Fitting a minibinder to a bacterial four-helix bundle protein

The site on this bacterial four-helix bundle protein poses a problem of mixed chemistry. Its helices present acidic and basic side chains right beside leucine, isoleucine, proline and tyrosine. A binder has to cover nonpolar surface without stranding the neighboring charges away from water or a partner.

The target sequence is: MSEVERLLVKSFDFSVRITELIKYLERENKSFPLSGRLLECAAGIGVCMKQAASAGSMSFETNQKALSYASEAEYLLELMEKTEYLTEKQSRPILGDCRGLMSAIAALNIKQKGKD

The starting binder, 75 residues long, is: MSEAEKAVLDVIEEVLDDKEKSKDELEKILDKAREENEKAGGNDDIISILNMAMQYVLMKIGTPESIKKKIKALR

Predicted starting complex, target first:
Amino acid sequence: MSEVERLLVKSFDFSVRITELIKYLERENKSFPLSGRLLECAAGIGVCMKQAASAGSMSFETNQKALSYASEAEYLLELMEKTEYLTEKQSRPILGDCRGLMSAIAALNIKQKGKD
Amino acid sequence: MSEAEKAVLDVIEEVLDDKEKSKDELEKILDKAREENEKAGGNDDIISILNMAMQYVLMKIGTPESIKKKIKALR
């Protein structure tokens, strides 16, 4: 499995967990006003990975777009913690997933830049 | 896979199956398992599984079955 295909799987898993997080908040009567945007950012990462997989390579432009979505998702998750929609304990694993995904996407860009 | 990494995965499975301990007790067990994984080299796949297990314990995100499937794939 290529690195892009591995990241496609990881980004989809992240989107699923964000969806479940939003459902959790609704069950707790703590709907976050920007939940829709958070989900759009999570899905945006996955769409970027899917485009790269179809093209057979990661372009700089698509990589930058994926990193932008990941950065916004991180910001929104941090905001949710700071505004007490999530406790630090609850946000920590989700932020860890987001930051791990962002780091892996950034590593793709560096690696591909060293070829041809 | 190291013996330390195998032990961490065993602890995660025990947490997922536990029906008696409180949420706080299970969280502490997973925090210790995370520390042990860091000492063992910080395996990224195990970190992901630890995050999934914590999300399940704290918020019921995911299922024990889906998490165990990922553990089995590592073994």

All structures and outcomes here are computed by a structural model and remain unverified by measurement. Each mutant is made from, and compared with, the best design so far, called the working design.

When Met54→Val/Met59→Lys is applied, binding is predicted to weaken greatly. In the starting binder, both methionines sit on helix 3: Met54 rests on target Pro93, and Met59 lies against target Leu21, Tyr24 and Gln90. The mutant has no reliable placement on the target. Valine shortens the reach and lysine brings charge to a largely nonpolar patch, so either could be responsible.

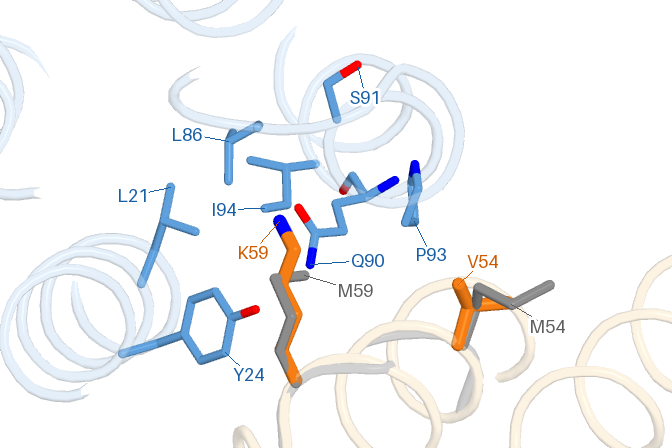
Met54→Val/Met59→Lys is overlaid on the earlier pose near target Leu21, Tyr24, Gln90 and Pro93, with old side chains gray, new ones orange and target residues blue. Each close-up shows one of several predicted models, with close polar atoms joined by dashes; the text goes by what most predictions agree on, which may be fewer bonds.

Checked computationally, Met59→Leu/Ile61→Asp looks like a major downgrade, and its pose is uncertain. Binder Ile61, in the loop after helix 3, normally touches target Glu20 and Leu21. Aspartate would replace that greasy contact with a negative charge beside Glu20. Leucine's branching might also fit poorly, but the pair cannot separate these effects.

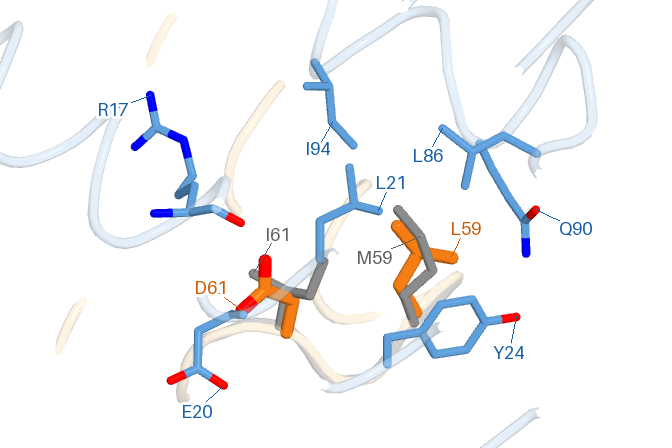
Met59→Leu/Ile61→Asp is overlaid on the earlier pose near target Glu20, Leu21 and Tyr24.

With Gln55→Asp, the predicted interface is worse than the working design's. Gln55, on binder helix 3, hydrogen-bonds to target Arg17 and leans on Pro93. An acid near arginine sounds attractive, yet no dependable pose emerges. Aspartate may be too short, and too costly to strip of water beside the proline.

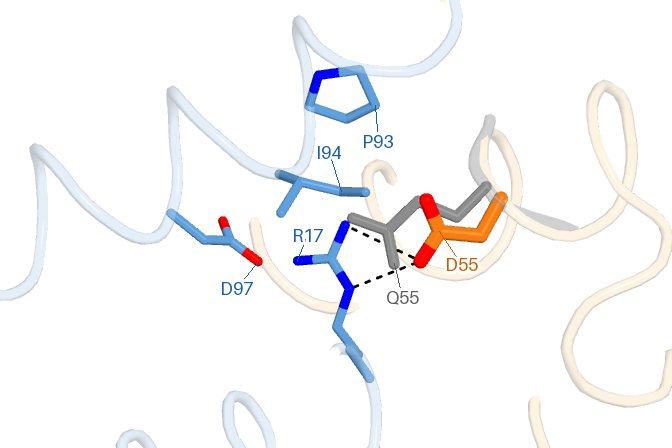
Gln55→Asp is shown with target Arg17, Pro93, Ile94 and Asp97.

Put simply, Asp24→Ala/Glu27→Lys should make the binder stick much less tightly. On binder helix 2, Glu27 forms a salt bridge with target Lys89, which Asp24 only grazes. Together the swaps remove two negative charges and add a positive one. Repulsion could explain why the model cannot settle on a pose, though neither swap is tested alone.

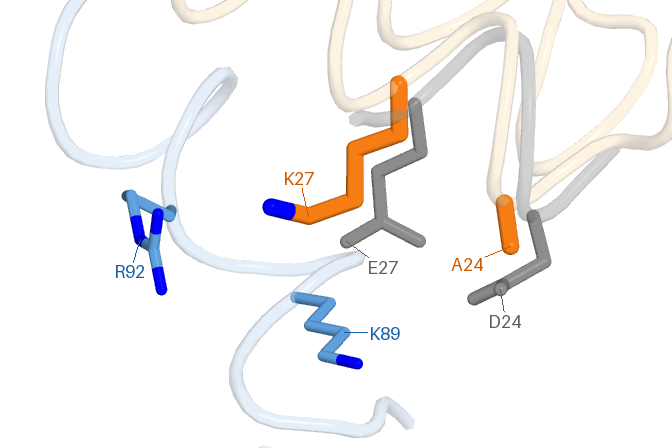
Asp24→Ala/Glu27→Lys is shown with target Lys89 and Arg92.

Arg34→Tyr goes down as a predicted gain in affinity. Arg34, on binder helix 2, has no lasting target contact, whereas the tyrosine just brushes target Pro93. Elsewhere, binder Asp45 gains a salt bridge with target Lys10. With so little direct contact, the benefit may come from how the binder sits. This mutant becomes the working design.

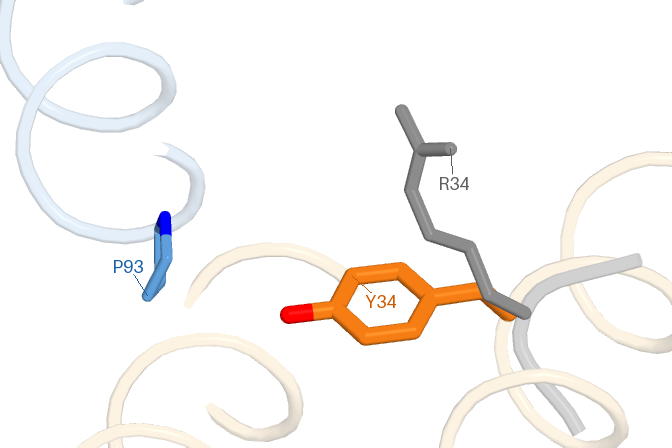
Arg34→Tyr is shown with target Pro93.

It seems that Glu38→Lys makes little difference to predicted binding. Neither side chain holds a contact with the target from this spot on binder helix 2, which probably explains why a charge reversal is tolerated. Binder Leu58 picks up target Gln90 and binder Ile61 picks up Arg17, to no net benefit, so Glu38 stays.

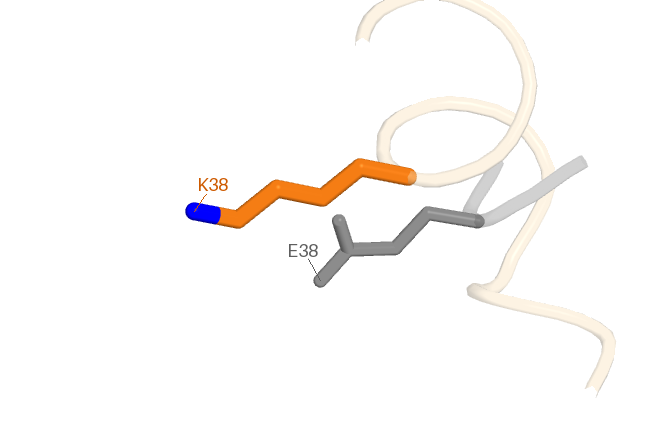
Glu38→Lys is shown with no target residue close enough to draw.

When Asn51→Pro/Met59→Gln is introduced, the hold on the target should weaken sharply. Asn51, on binder helix 3, nestles against target Pro93 and Asp97, hydrogen-bonding to Asp97 and to the Pro93 backbone. Proline cannot donate those bonds and tends to disrupt helices, while glutamine makes position 59 polar. Either could account for the unresolved pose.

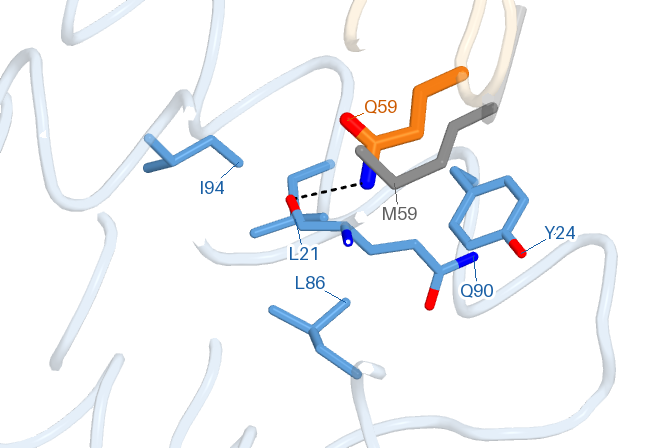
The Met59→Gln swap is shown with target Leu21, Tyr24 and Gln90.

In the model, Tyr34→Trp looks like a downgrade. The binder's light touch on target Pro93 disappears, as does the salt bridge from binder Asp45 to target Lys10. Both features that arrived with tyrosine leave with it, suggesting that an aromatic ring alone is not enough here.

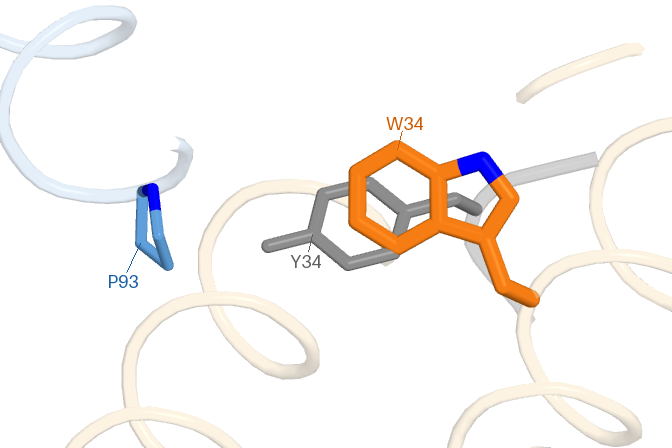
Tyr34→Trp is shown with target Pro93.

For Tyr34→Leu/Met59→Asp, the computed interface is far worse than the working design's, with no trustworthy pose. Leucine replaces the ring that skims target Pro93, and aspartate puts a short, charged group where methionine meets target Leu21 and Tyr24. The latter seems the harsher change, but that is an inference.

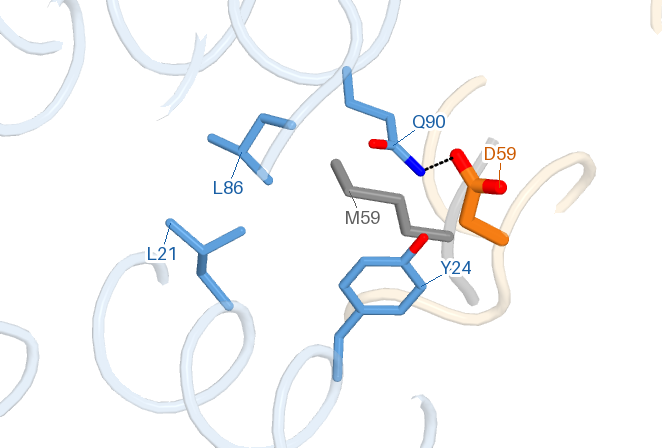
The Met59→Asp swap is shown with target Leu21, Tyr24 and Gln90.

In plain terms, Leu58→Arg is expected to loosen the binder's grip drastically. Leu58, on binder helix 3, lies against target Lys89, whose long carbon chain can serve as nonpolar surface. Arginine would bring bulk and a like charge to that spot, plausibly explaining why the mutant cannot be placed with confidence.

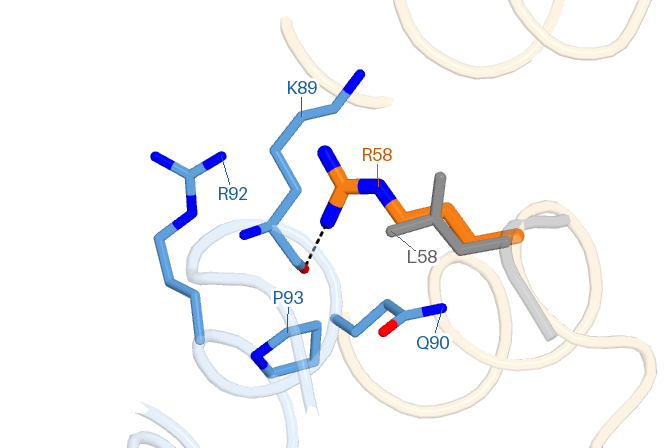
Leu58→Arg is shown with target Lys89, Gln90, Arg92 and Pro93.

Ser48→Asn counts as affinity-reducing in the prediction. Ser48, on binder helix 3, only skirts target Lys10, Arg17 and Asp97. Asparagine makes a hydrogen bond to Arg17, but binder Gln55 loses its own bond to that arginine. The new bond apparently displaces an existing one, a reminder to look at the neighbors whenever a contact appears.

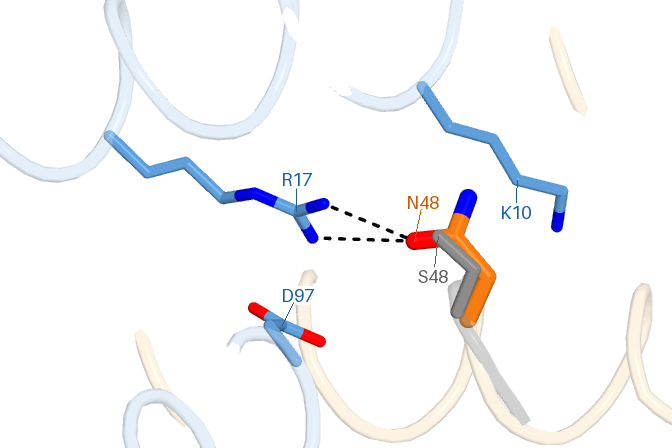
Ser48→Asn is shown with target Lys10, Arg17 and Asp97.

Placed in the working design, Lys60→Trp appears unfavorable to predicted binding. This binder loop position makes only glancing contact with target Arg27, whether it holds lysine or tryptophan. The contacts do not explain the decline.

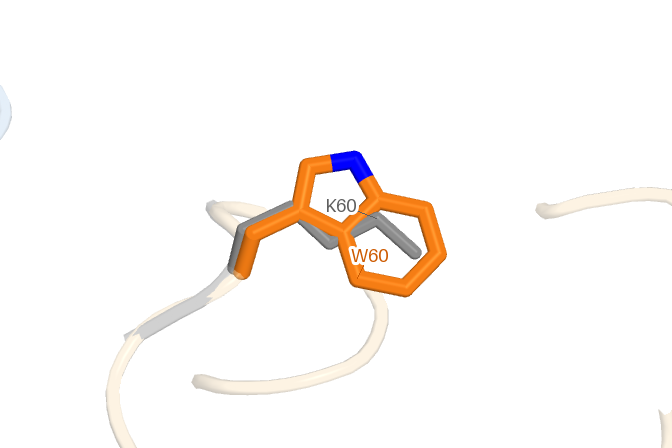
Lys60→Trp is shown with no target residue close enough to draw.

With Asn51→Lys/Met59→Phe applied, modelled binding weakens greatly and the pose becomes unreliable. Lysine might pair with target Asp97, but it is much longer than the asparagine tucked against Pro93. Phenylalanine keeps binder position 59 nonpolar while changing its shape. This mutant alone cannot apportion the loss.

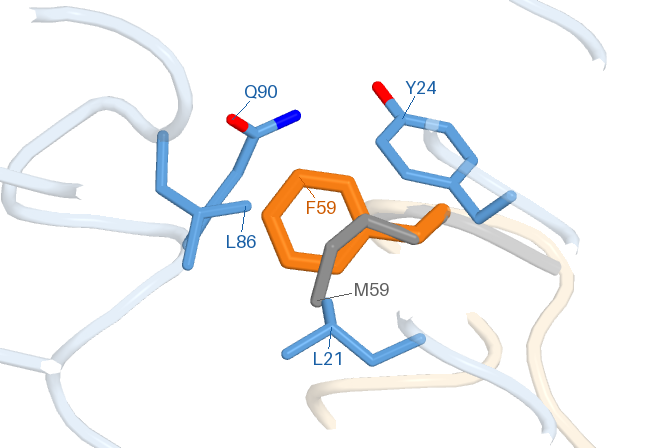
The Met59→Phe swap is overlaid on the earlier pose near target Leu21, Tyr24 and Gln90.

Checked by itself in the model, Met59→Phe looks like a severe downgrade. It too lacks a credible pose, so this swap suffices for a large loss without any change at Asn51. The patch formed by target Leu21, Tyr24 and Gln90 probably needs methionine's slender, flexible chain. That reading fits the lysine, leucine, glutamine and aspartate mutants too, although each carries a second swap.

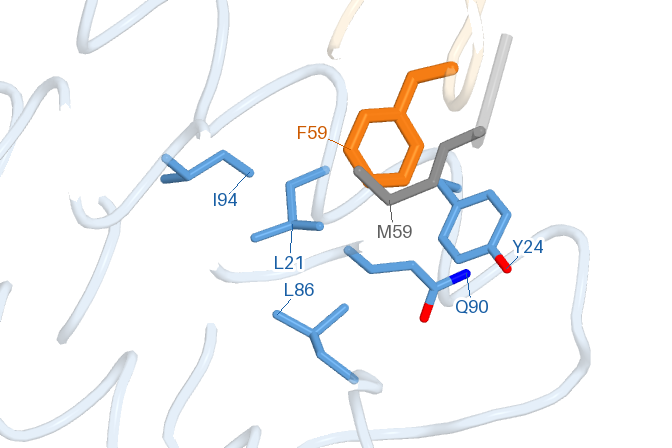
Met59→Phe is shown with target Leu21, Tyr24, Gln90 and Ile94.

With Lys23→Ala/Gln55→Met, the predicted interface is far better than the working design's. Position 23, on binder helix 2, has no persistent target contact before or after. At 55, methionine gives up glutamine's hydrogen bond and lies across target Arg17, Pro93 and Ile94, while binder Met59 loses touch with target Leu21. A long nonpolar chain suiting this spot would also fit the aspartate result, but alanine may contribute, perhaps by steadying its helix. Both swaps enter the working design.

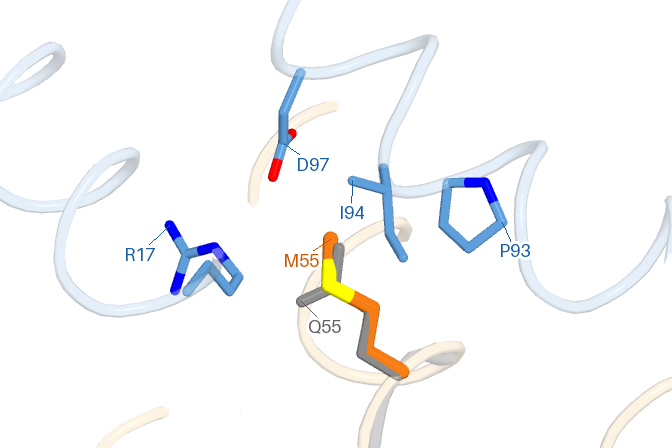
The Gln55→Met swap is shown with target Arg17, Pro93, Ile94 and Asp97.

Put simply, Ser48→Gly should leave the binder sticking about as before. Serine and glycine alike make only marginal contact with target Asp97, so the hydroxyl seems to add little. Given the earlier asparagine result, small size may be what matters at this binder position. Ser48 is retained.

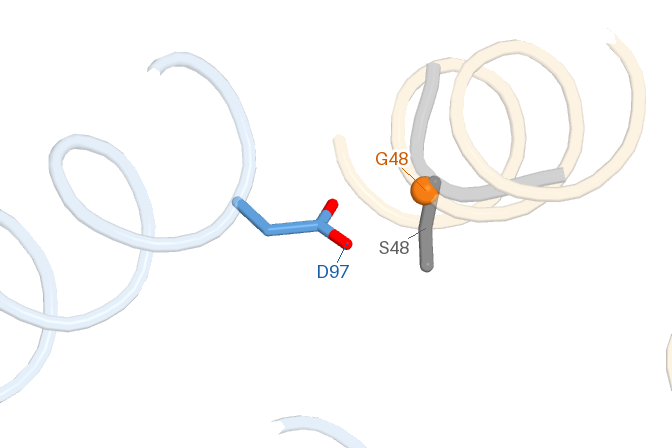
Ser48→Gly is shown with target Asp97.

Lys70→Tyr registers as affinity-enhancing in the model. On binder helix 4, a salt bridge to target Asp13 gives way to a hydrogen bond with the same residue. Binder Met55 gains contact with target Asp97, Met59 with Ile94 and Ile61 with Arg17, while Asn51 loses its bond and packing with Asp97. Exposed salt bridges are often worth little, and the broader packing may outweigh these losses. The swap is kept.

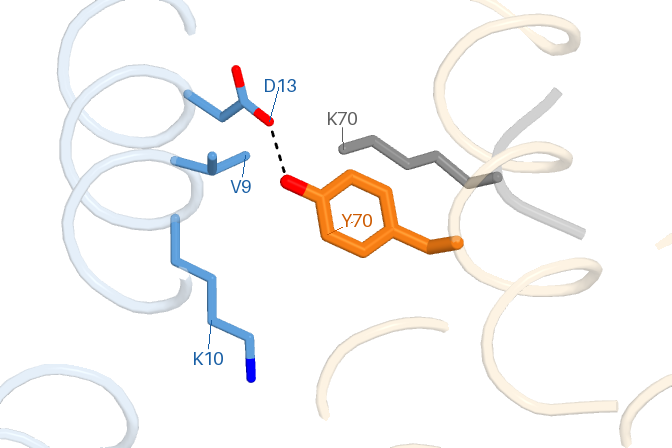
Lys70→Tyr is shown with target Val9, Lys10 and Asp13.

The best design overall carries Lys23→Ala/Arg34→Tyr/Gln55→Met/Lys70→Tyr. It is predicted to bind far better than the starting binder, with a confidently modelled interface.

Its sequence is: MSEAEKAVLDVIEEVLDDKEKSADELEKILDKAYEENEKAGGNDDIISILNMAMMYVLMKIGTPESIKKYIKALR

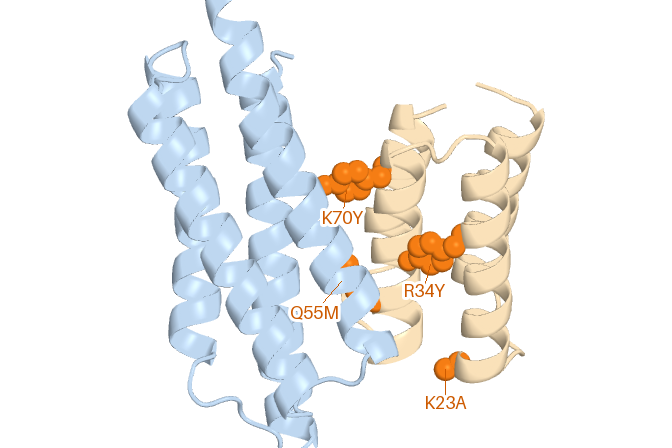
The final complex is shown with the target pale blue, the binder pale orange and side chains that differ from the start as orange spheres.

For this target, the predictions favor a largely nonpolar face on binder helix 3. Met52 covers target Arg17, Met54 and Asn51 meet Pro93, and Leu58 meets Lys89. Flexible methionines appear to suit the center, with Met55 spanning target Arg17, Pro93, Ile94 and Asp97, and Met59 reaching Tyr24, Gln90 and Ile94. Binder Ile61 extends this surface over target Arg17, Glu20 and Leu21.

Around that face, the favored design places polar partners: an acid at binder position 27 for target Lys89, the Gly62 backbone for target Glu20, and a tyrosine at 70 for target Asp13. The predictions also prefer tyrosine at binder position 34 and a small residue at 48. They argue against aspartate at 55, arginine at 58, a rigid ring at 59 and tryptophan at 34 or 60. Less certainly, because the evidence comes from paired swaps, they discourage charge at 59 or 61, lysine at 27 and proline within helix 3.